# Fitting a nanobody to a phage minor tail protein

A glutamine projects from a helical stretch of the target, a minor tail protein from an unclassified Rogerhendrixvirus. Its amide can both donate and accept hydrogen bonds, and it lies among hydrophobic side chains, so a binder must accommodate both kinds of chemistry. Every structure and binding change described here comes from computation rather than experiment.

Target sequence: MNGAAPAAYQKLPVVVHAVQWQGDNLEVVQQFVGIMTNMDGDASTVRFEPPGAVDDEGEVIWDDGLAHLWVEANLAWLPIELGEWILKDRLGFYPCKDEMFQTTYREADL

Starting nanobody: QVQLQESGGGLVQAGGSLRLSCAASGSIKSNDIVGWYRQAPGKQREFVAISLDEITNYAGSVKGRFTISRDNAKNTVYLQMNSLEPEDTAVYYCNVIIKNEIYWGQGTQVTVSA

Computed backbone of the complex, before any changes:
């Protein structure tokens, strides 16, 4: 008799690090995303731009009034709304809306 | 409220070593971000070293010479600075980020003479 019947499995919990963009915590967010900026220590490897960021010619890069996060998985800068979370897993940083964050995550007991 | 107190700065000749300490008044866990930054006269504050869990990163100008470490049982963060150069002269600040709150120390002066 073959015992290969389906069985129920539960996925192990995944712990991520997260910071909420609050508009006034730029240093916290930039330090958080900076944990992966060791390209010969070059601080010019920017992964998070506040609202109103300008290019080398002084022109506003994005005119939507939002912060932006470089998301490696998307190979793109994504807009970050006030109250949105920036999460880190082993693959990198990515955004999560506050409503989704509140319903999907809880503080880890580490 | 976490308070941070740096110590270990001072005057040292080029090629020398210093060990900076940063004592926290509250608990530091392995998943809290700790870091060292520095500001030389007339320059913006710049990144030196950062640690989160088992990950450490360094500014390229200090990699191989500086080592960040911590003793979470003592709520203390360290920066071992070897082969110091005059360009390392700056006020050094430690910080920690706990639950989306950043806490800074007051800074300790490091002066490297030629």
């Amino acid at each position: 008799m073959n015992g290969a019947a389906p069985a129920a499995y539960q996925k192990l919990p995944v712990v991520v690090h997260a910071v909420q963009w609050q508009g006034d915590n730029l240093e916290v967010v930039q330090q958080f995303v900076g944990i992966m900026t060791n390209m010969d220590g070059d601080a010019s490897t920017v992964r998070f731009e506040p609202p109103g960021a300008v290019d080398d010619e002084g022109e506003v890069i994005w005119d939507d009034g939002l912060a932006h996060l470089w998301v490696e998985a998307n190979l793109a800068w994504l807009p970050i709304e006030l109250g949105e979370w920036i999460l880190k897993d082993r693959l990198g940083f990515y955004p999560c809306k506050d409503e989704m964050f509140q319903t999907t995550y809880r503080e880890a007991d580490l | 409220q976490v308070q941070l107190q740096e110590s270990g700065g001072g005057l040292v000749q080029a090629g020398g070593s210093l060990r900076l300490s940063c004592a926290a008044s509250g608990s530091i866990k392995s998943n809290d971000i700790v870091g060292w930054y520095r500001q030389a006269p007339g320059k913006q504050r710049e990144f030196v070293a950062i640690s989160l869990d088992e990950i450490t990163n360094y500014a390229g100008s200090v990699k191989g010479r500086f080592t960040i470490s911590r003793d979470n049982a003592k709520n203390t963060v360290y920066l071992q600075m070897n082969s110091l150069e005059p360009e390392d002269t700056a006020v050094y600040y430690c910080n920690v980020i706990i639950k989306n709150e950043i806490y800074w120390g007051q800074g300790t002066q490091v002066t490297v003479s030629a």

Numbering runs sequentially along each chain, without an antibody scheme. The glutamine is target Q31, initially hydrogen-bonded to binder Y37 and N95. Nearby, binder R45 forms a salt bridge with target E27. Each mutant is built on and compared with the incumbent, the best design so far. All mutations are in the binder.

## N31→D + N57→G

N31 in CDR1 rests against target L110, and N57 in CDR2 hydrogen-bonds to the backbone of target I35. Changing them to aspartate and glycine is computed to be unfavorable, so the starting design stays. No reliable pose emerges. A charge beside a leucine could be costly, but its effect cannot be separated from the glycine's.

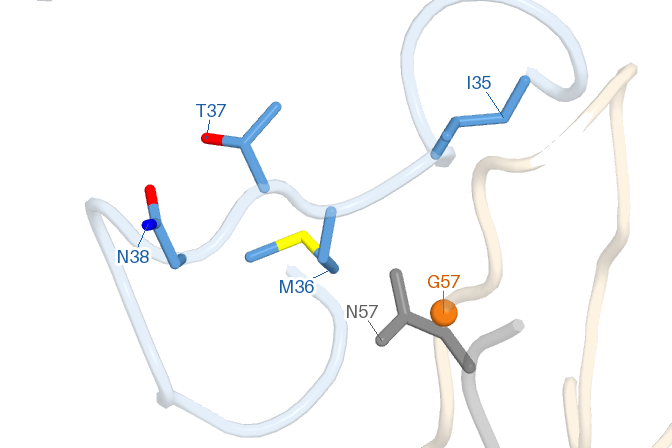
N57→G near target I35, M36, T37 and N38, with the old side chain gray, the new one orange and target residues blue. Each close-up shows one of several predicted models, with close polar atoms joined by dashes; some don't hold up in repeat predictions, and the text doesn't count them.

## L52→T + N100→H

L52 in CDR2 lies against target H17 and I35, while N100 in CDR3 hydrogen-bonds to target Q22 and N25. With threonine and histidine there, the modelled interaction gets much weaker, and the placement is uncertain. Threonine may be too short and polar to replace leucine, and histidine may not reproduce the amide's bonds.

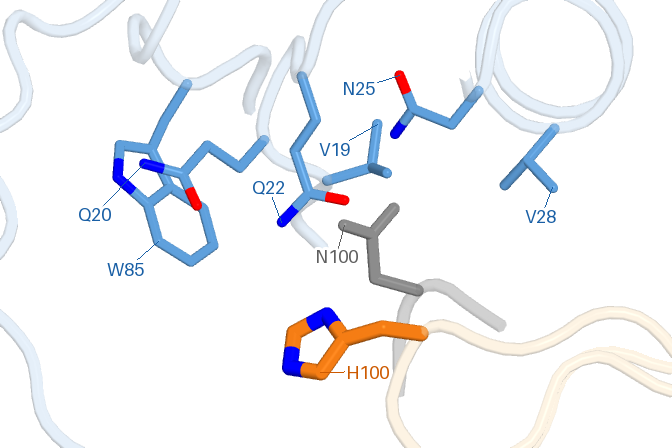
N100→H near target Q22, N25 and W85.

## I33→L + I55→D

I33 in CDR1 contacts target F32, and I55 in CDR2 only grazes target I35 and K88. The mutant is expected to be a stronger binder and becomes the incumbent.

L33 reaches both target Q31 and F32. D55 sits against target I35 and forms a salt bridge with target K88. Binder I50 and L52 gain contact with target G34 and F32, respectively, and binder N57 moves its hydrogen bond to the backbone of target G34. Charge pairing and a snugger fit against the helix may both contribute.

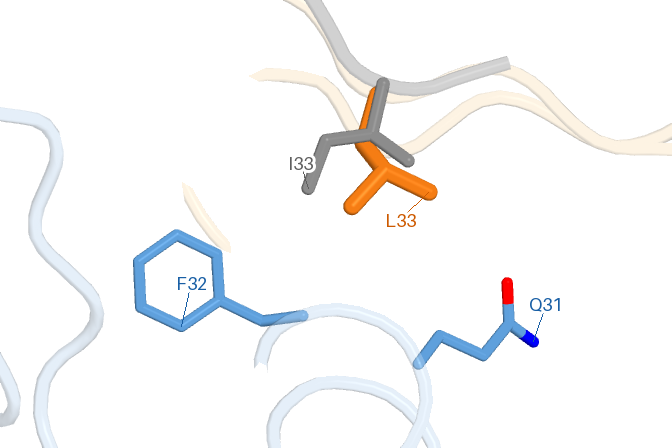
I33→L beside target Q31 and F32.

## L33→A + I50→Y

L33 covers target Q31 and F32, and I50 in CDR2 meets target G34 and I35. The modelled interface deteriorates sharply, leaving no dependable pose. Alanine probably gives up hydrophobic coverage, while tyrosine may need more room than the helix allows.

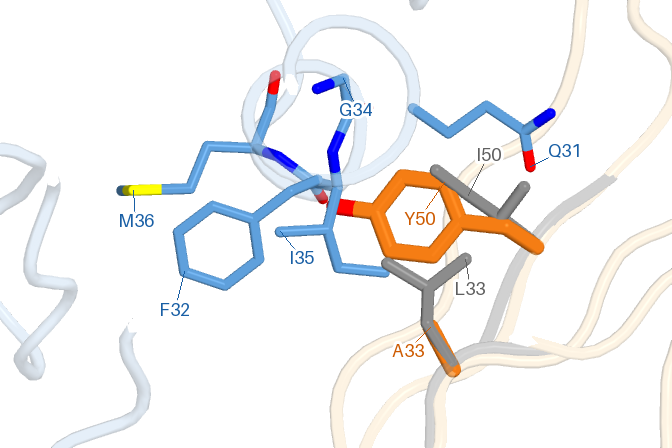
I50→Y and L33→A, overlaid on the earlier pose, near target Q31, F32, G34 and I35.

## L33→N + D53→N

Amides replace L33, which touches target Q31 and F32, and CDR2 residue D53, which hydrogen-bonds to target H17. This mutant underperforms in silico.

N33 hydrogen-bonds to the side chain and backbone of target Q31 but loses target F32, and N53 still bonds to target H17. The pose shifts: binder I50 and L52 leave target I35, although binder F47 and N57 pick it up. The new hydrogen bonds apparently do not repay the lost hydrophobic packing.

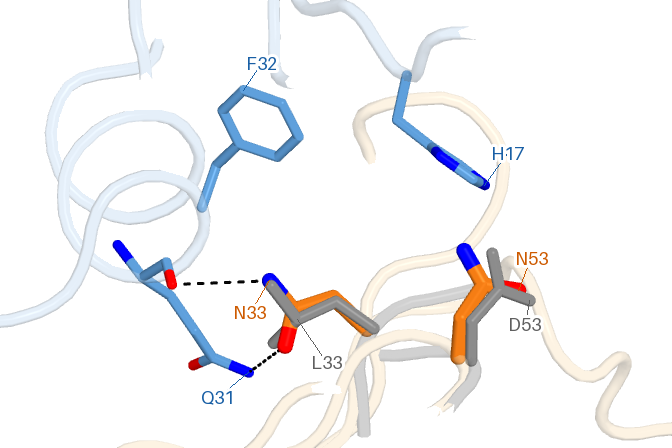
L33→N and D53→N with target H17, Q31 and F32.

## I50→F + L52→W

I50 borders target G34 and I35, and L52 nestles among target H17, F32, I35 and K88. Installing aromatic rings at both is computed to be strongly unfavorable. The mutant finds no convincing placement, perhaps because the rings overfill an already occupied space.

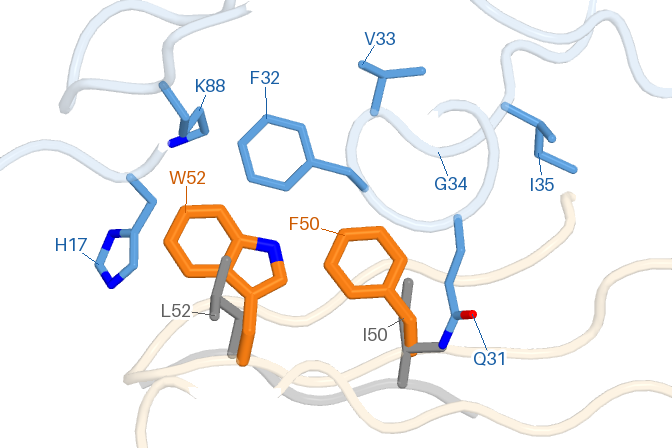
L52→W and I50→F near target H17, F32, G34, I35 and K88.

## D53→N + D55→K

D53 bonds to target H17, and D55 pairs with target K88. After both acids are replaced, the modelled interaction gets far weaker, with no trustworthy pose. N53 kept its hydrogen bond in an earlier mutant, so suspicion falls mainly on K55, which would face a like charge.

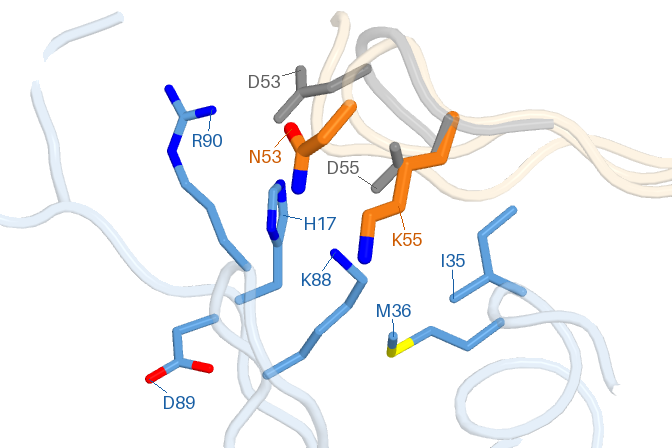
D55→K and D53→N, overlaid on the earlier pose, near target H17, I35 and K88.

## L33→G + L52→F

Both leucines touch target F32, with L33 also reaching target Q31 and L52 reaching target H17, I35 and K88. The result is expected to be a much weaker binder, and its pose is unresolved. Glycine likely leaves a gap that a rigid ring elsewhere cannot fill.

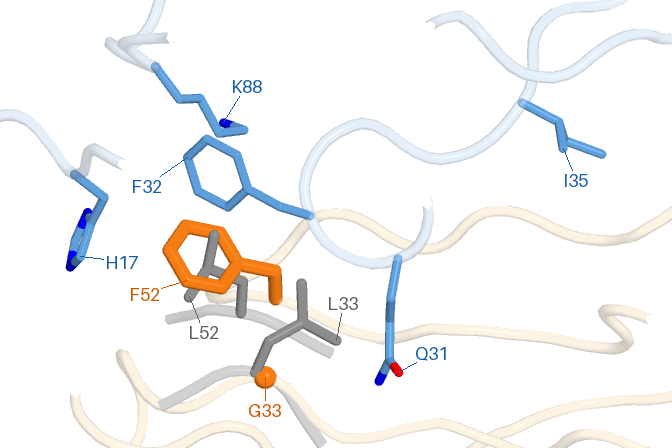
L52→F and L33→G around target H17, Q31, F32, I35 and K88.

## L33→K + D55→N

Lysine takes the place of L33 against target Q31 and F32, and asparagine replaces D55 beside target I35 and K88. In silico, the mutant underperforms badly and has no settled pose. Plausibly, it buries a charge at the helix while surrendering the salt bridge.

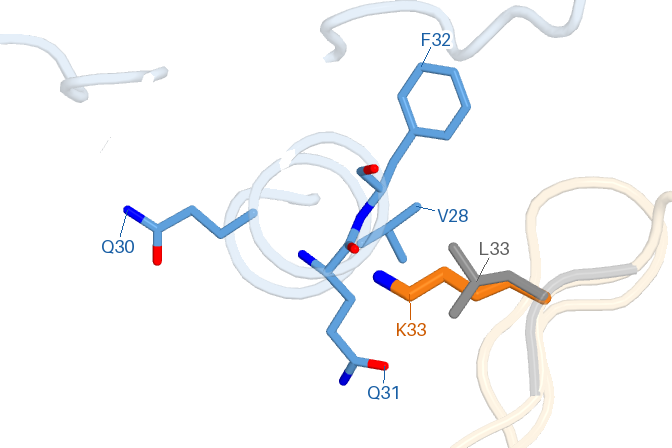
L33→K, overlaid on the earlier pose, near target V28, Q30, Q31 and F32.

## D55→L + I97→V

D55 contacts target I35 and K88, while I97 in CDR3 lies across target V28 and Q31. The modelled interface deteriorates. L55 keeps target I35 but cannot form the salt bridge, and the shorter V97 retains only target V28. Either loss could explain the decline.

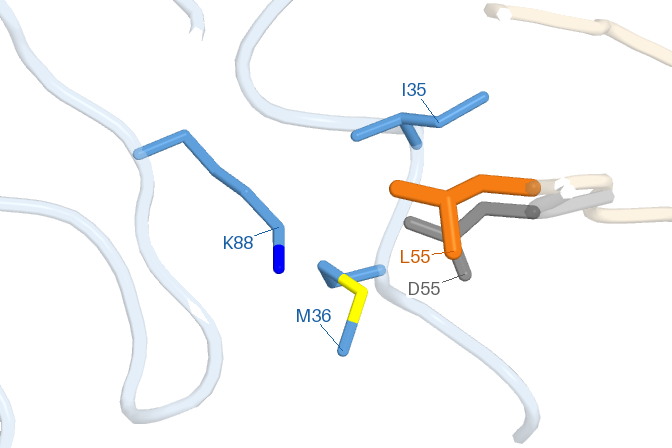
D55→L beside target I35, M36 and K88.

## L52→Y + Y58→T

L52 sits amid target H17, F32, I35 and K88, whereas Y58 in CDR2 just brushes target G41. This pair is computed to be highly unfavorable and yields no credible pose. Every aromatic tried at binder position 52 has accompanied a large predicted loss, suggesting limited room, though none was tested alone.

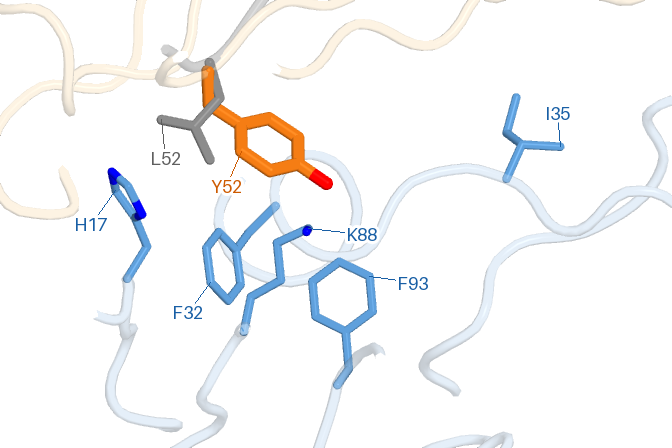
L52→Y among target H17, F32, I35, K88 and F93.

## K99→Q + I102→D

In CDR3, K99 forms a salt bridge with target E107, and I102 leans on target E27 and V28. The modelled interaction gets substantially weaker, and the binder cannot be placed reliably. Glutamine removes a charge pair, while aspartate would bring an acid close to a glutamate and a valine.

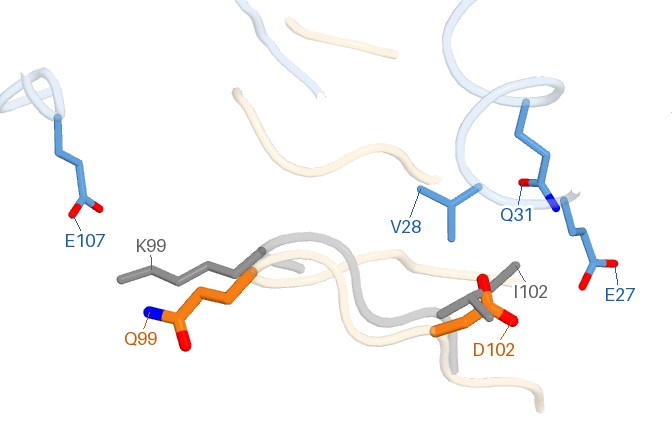
I102→D and K99→Q, overlaid on the earlier pose, near target E27, V28, Q31 and E107.

## N95→D + I102→L

N95 in CDR3 hydrogen-bonds to target Q31, and I102 adjoins target E27 and V28. Both replacements preserve size, yet the mutant is expected to be a far weaker binder, with no clear pose. Aspartate cannot donate a hydrogen bond as asparagine does and may be costly to bury. Leucine's different branching could also matter.

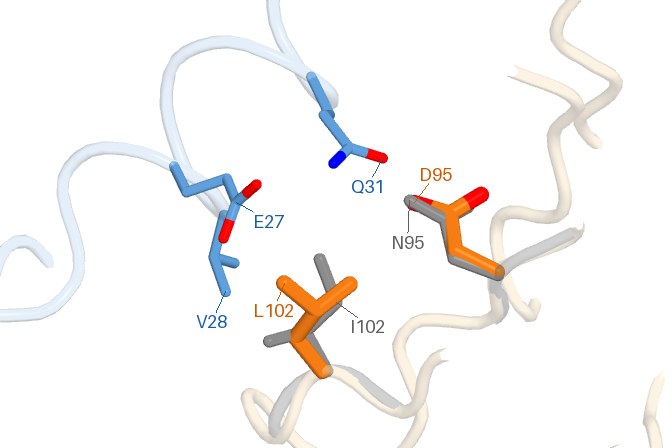
I102→L and N95→D, overlaid on the earlier pose, near target E27, V28 and Q31.

## A59→G + N100→R

A59 in CDR2 has no persistent target contact, and N100 bonds to target Q22 and N25. The mutant outperforms in silico and takes over as incumbent.

G59 only skims target D42 and A43, and R100 gives up the hydrogen bonds for a faint contact with target W85. These contacts do not explain the gain. Elsewhere, binder F47 meets target Q31, and binder I50 and N57 reach target A43, so glycine may let CDR2 settle differently.

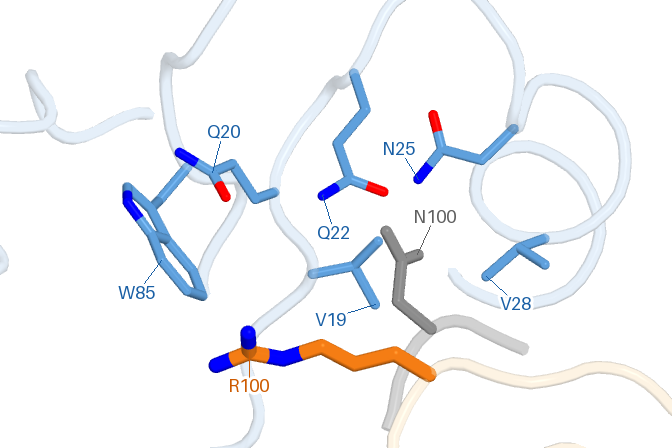
N100→R near target Q22, N25 and W85.

## I50→T + N57→G

I50 now touches target Q31, G34, I35 and A43. N57 bonds to the backbone of target G34 and contacts target I35, T37 and A43. With threonine and glycine, the modelled interface improves, and both mutations are carried forward.

T50 hydrogen-bonds to target Q31 while staying against target I35, and G57 lightly skirts target G34, I35 and M36. Binder K29 gains a bond to the backbone of target L110, and binder L33 reaches target I35. Binder F47 loses its packing, and binder D53 its bond to target H17. Threonine seems suited to this mixed surface, offering both a hydroxyl and a methyl group. N57→G also appeared in a mutant that fared worse, so its value may depend on its neighbors.

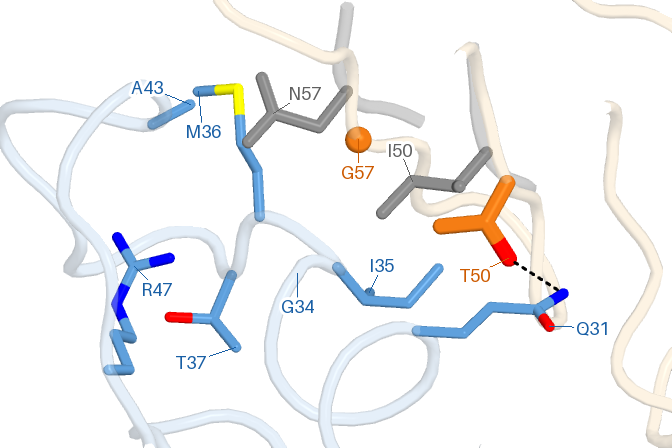
I50→T and N57→G near target Q31, G34, I35, M36 and A43.

## D55→L + G57→N

D55 lies against target I35 and M36 and pairs with target K88, while G57 passes lightly by target G34, I35 and M36. The modelled interface deteriorates severely, without a reliable pose, and the incumbent stands. The salt bridge is again forfeited, and the restored asparagine may no longer fit.

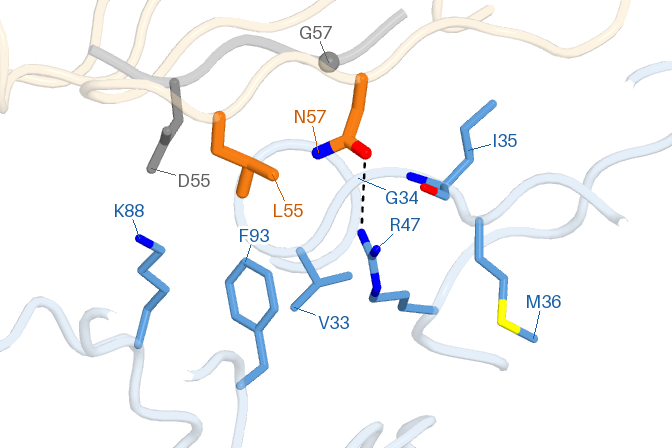
D55→L and G57→N near target G34, I35, M36 and K88.

## The resulting design

The best design carries I33→L + I50→T + I55→D + N57→G + A59→G + N100→R. It is expected to be a much stronger binder than the starting nanobody, although its modelled interface is only moderately certain. In this complex, binder R100 forms a salt bridge with target E107, and binder T56 and target M36 hydrogen-bond backbone to backbone.

Final nanobody: QVQLQESGGGLVQAGGSLRLSCAASGSIKSNDLVGWYRQAPGKQREFVATSLDEDTGYGGSVKGRFTISRDNAKNTVYLQMNSLEPEDTAVYYCNVIIKREIYWGQGTQVTVSA

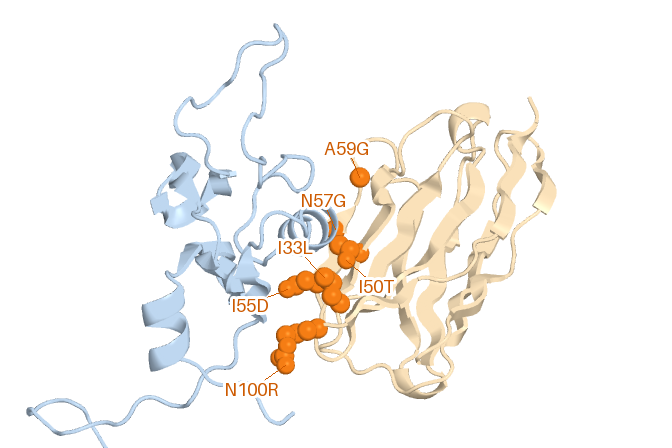
The final complex, with the target pale blue, the binder pale orange and side chains that differ from the start as orange spheres.

## What this target wants

The predictions favor neutral hydrogen-bonding partners around target Q31, supplied by binder Y37, T50 and N95. Beside them, they favor medium-sized aliphatic side chains: binder L33 and L52 over target F32 and I35, and binder I97 and I102 on target V28. Complementary charges complete the interface, with binder D55 facing target K88, R45 facing target E27, and R100 facing target E107.

Because mutations came in pairs, individual preferences remain inferences. The computed outcomes argue against aromatics at binder positions 50 and 52, tiny or polar residues at 33, acids at 95 and 102, and any loss of the negative charge at 55.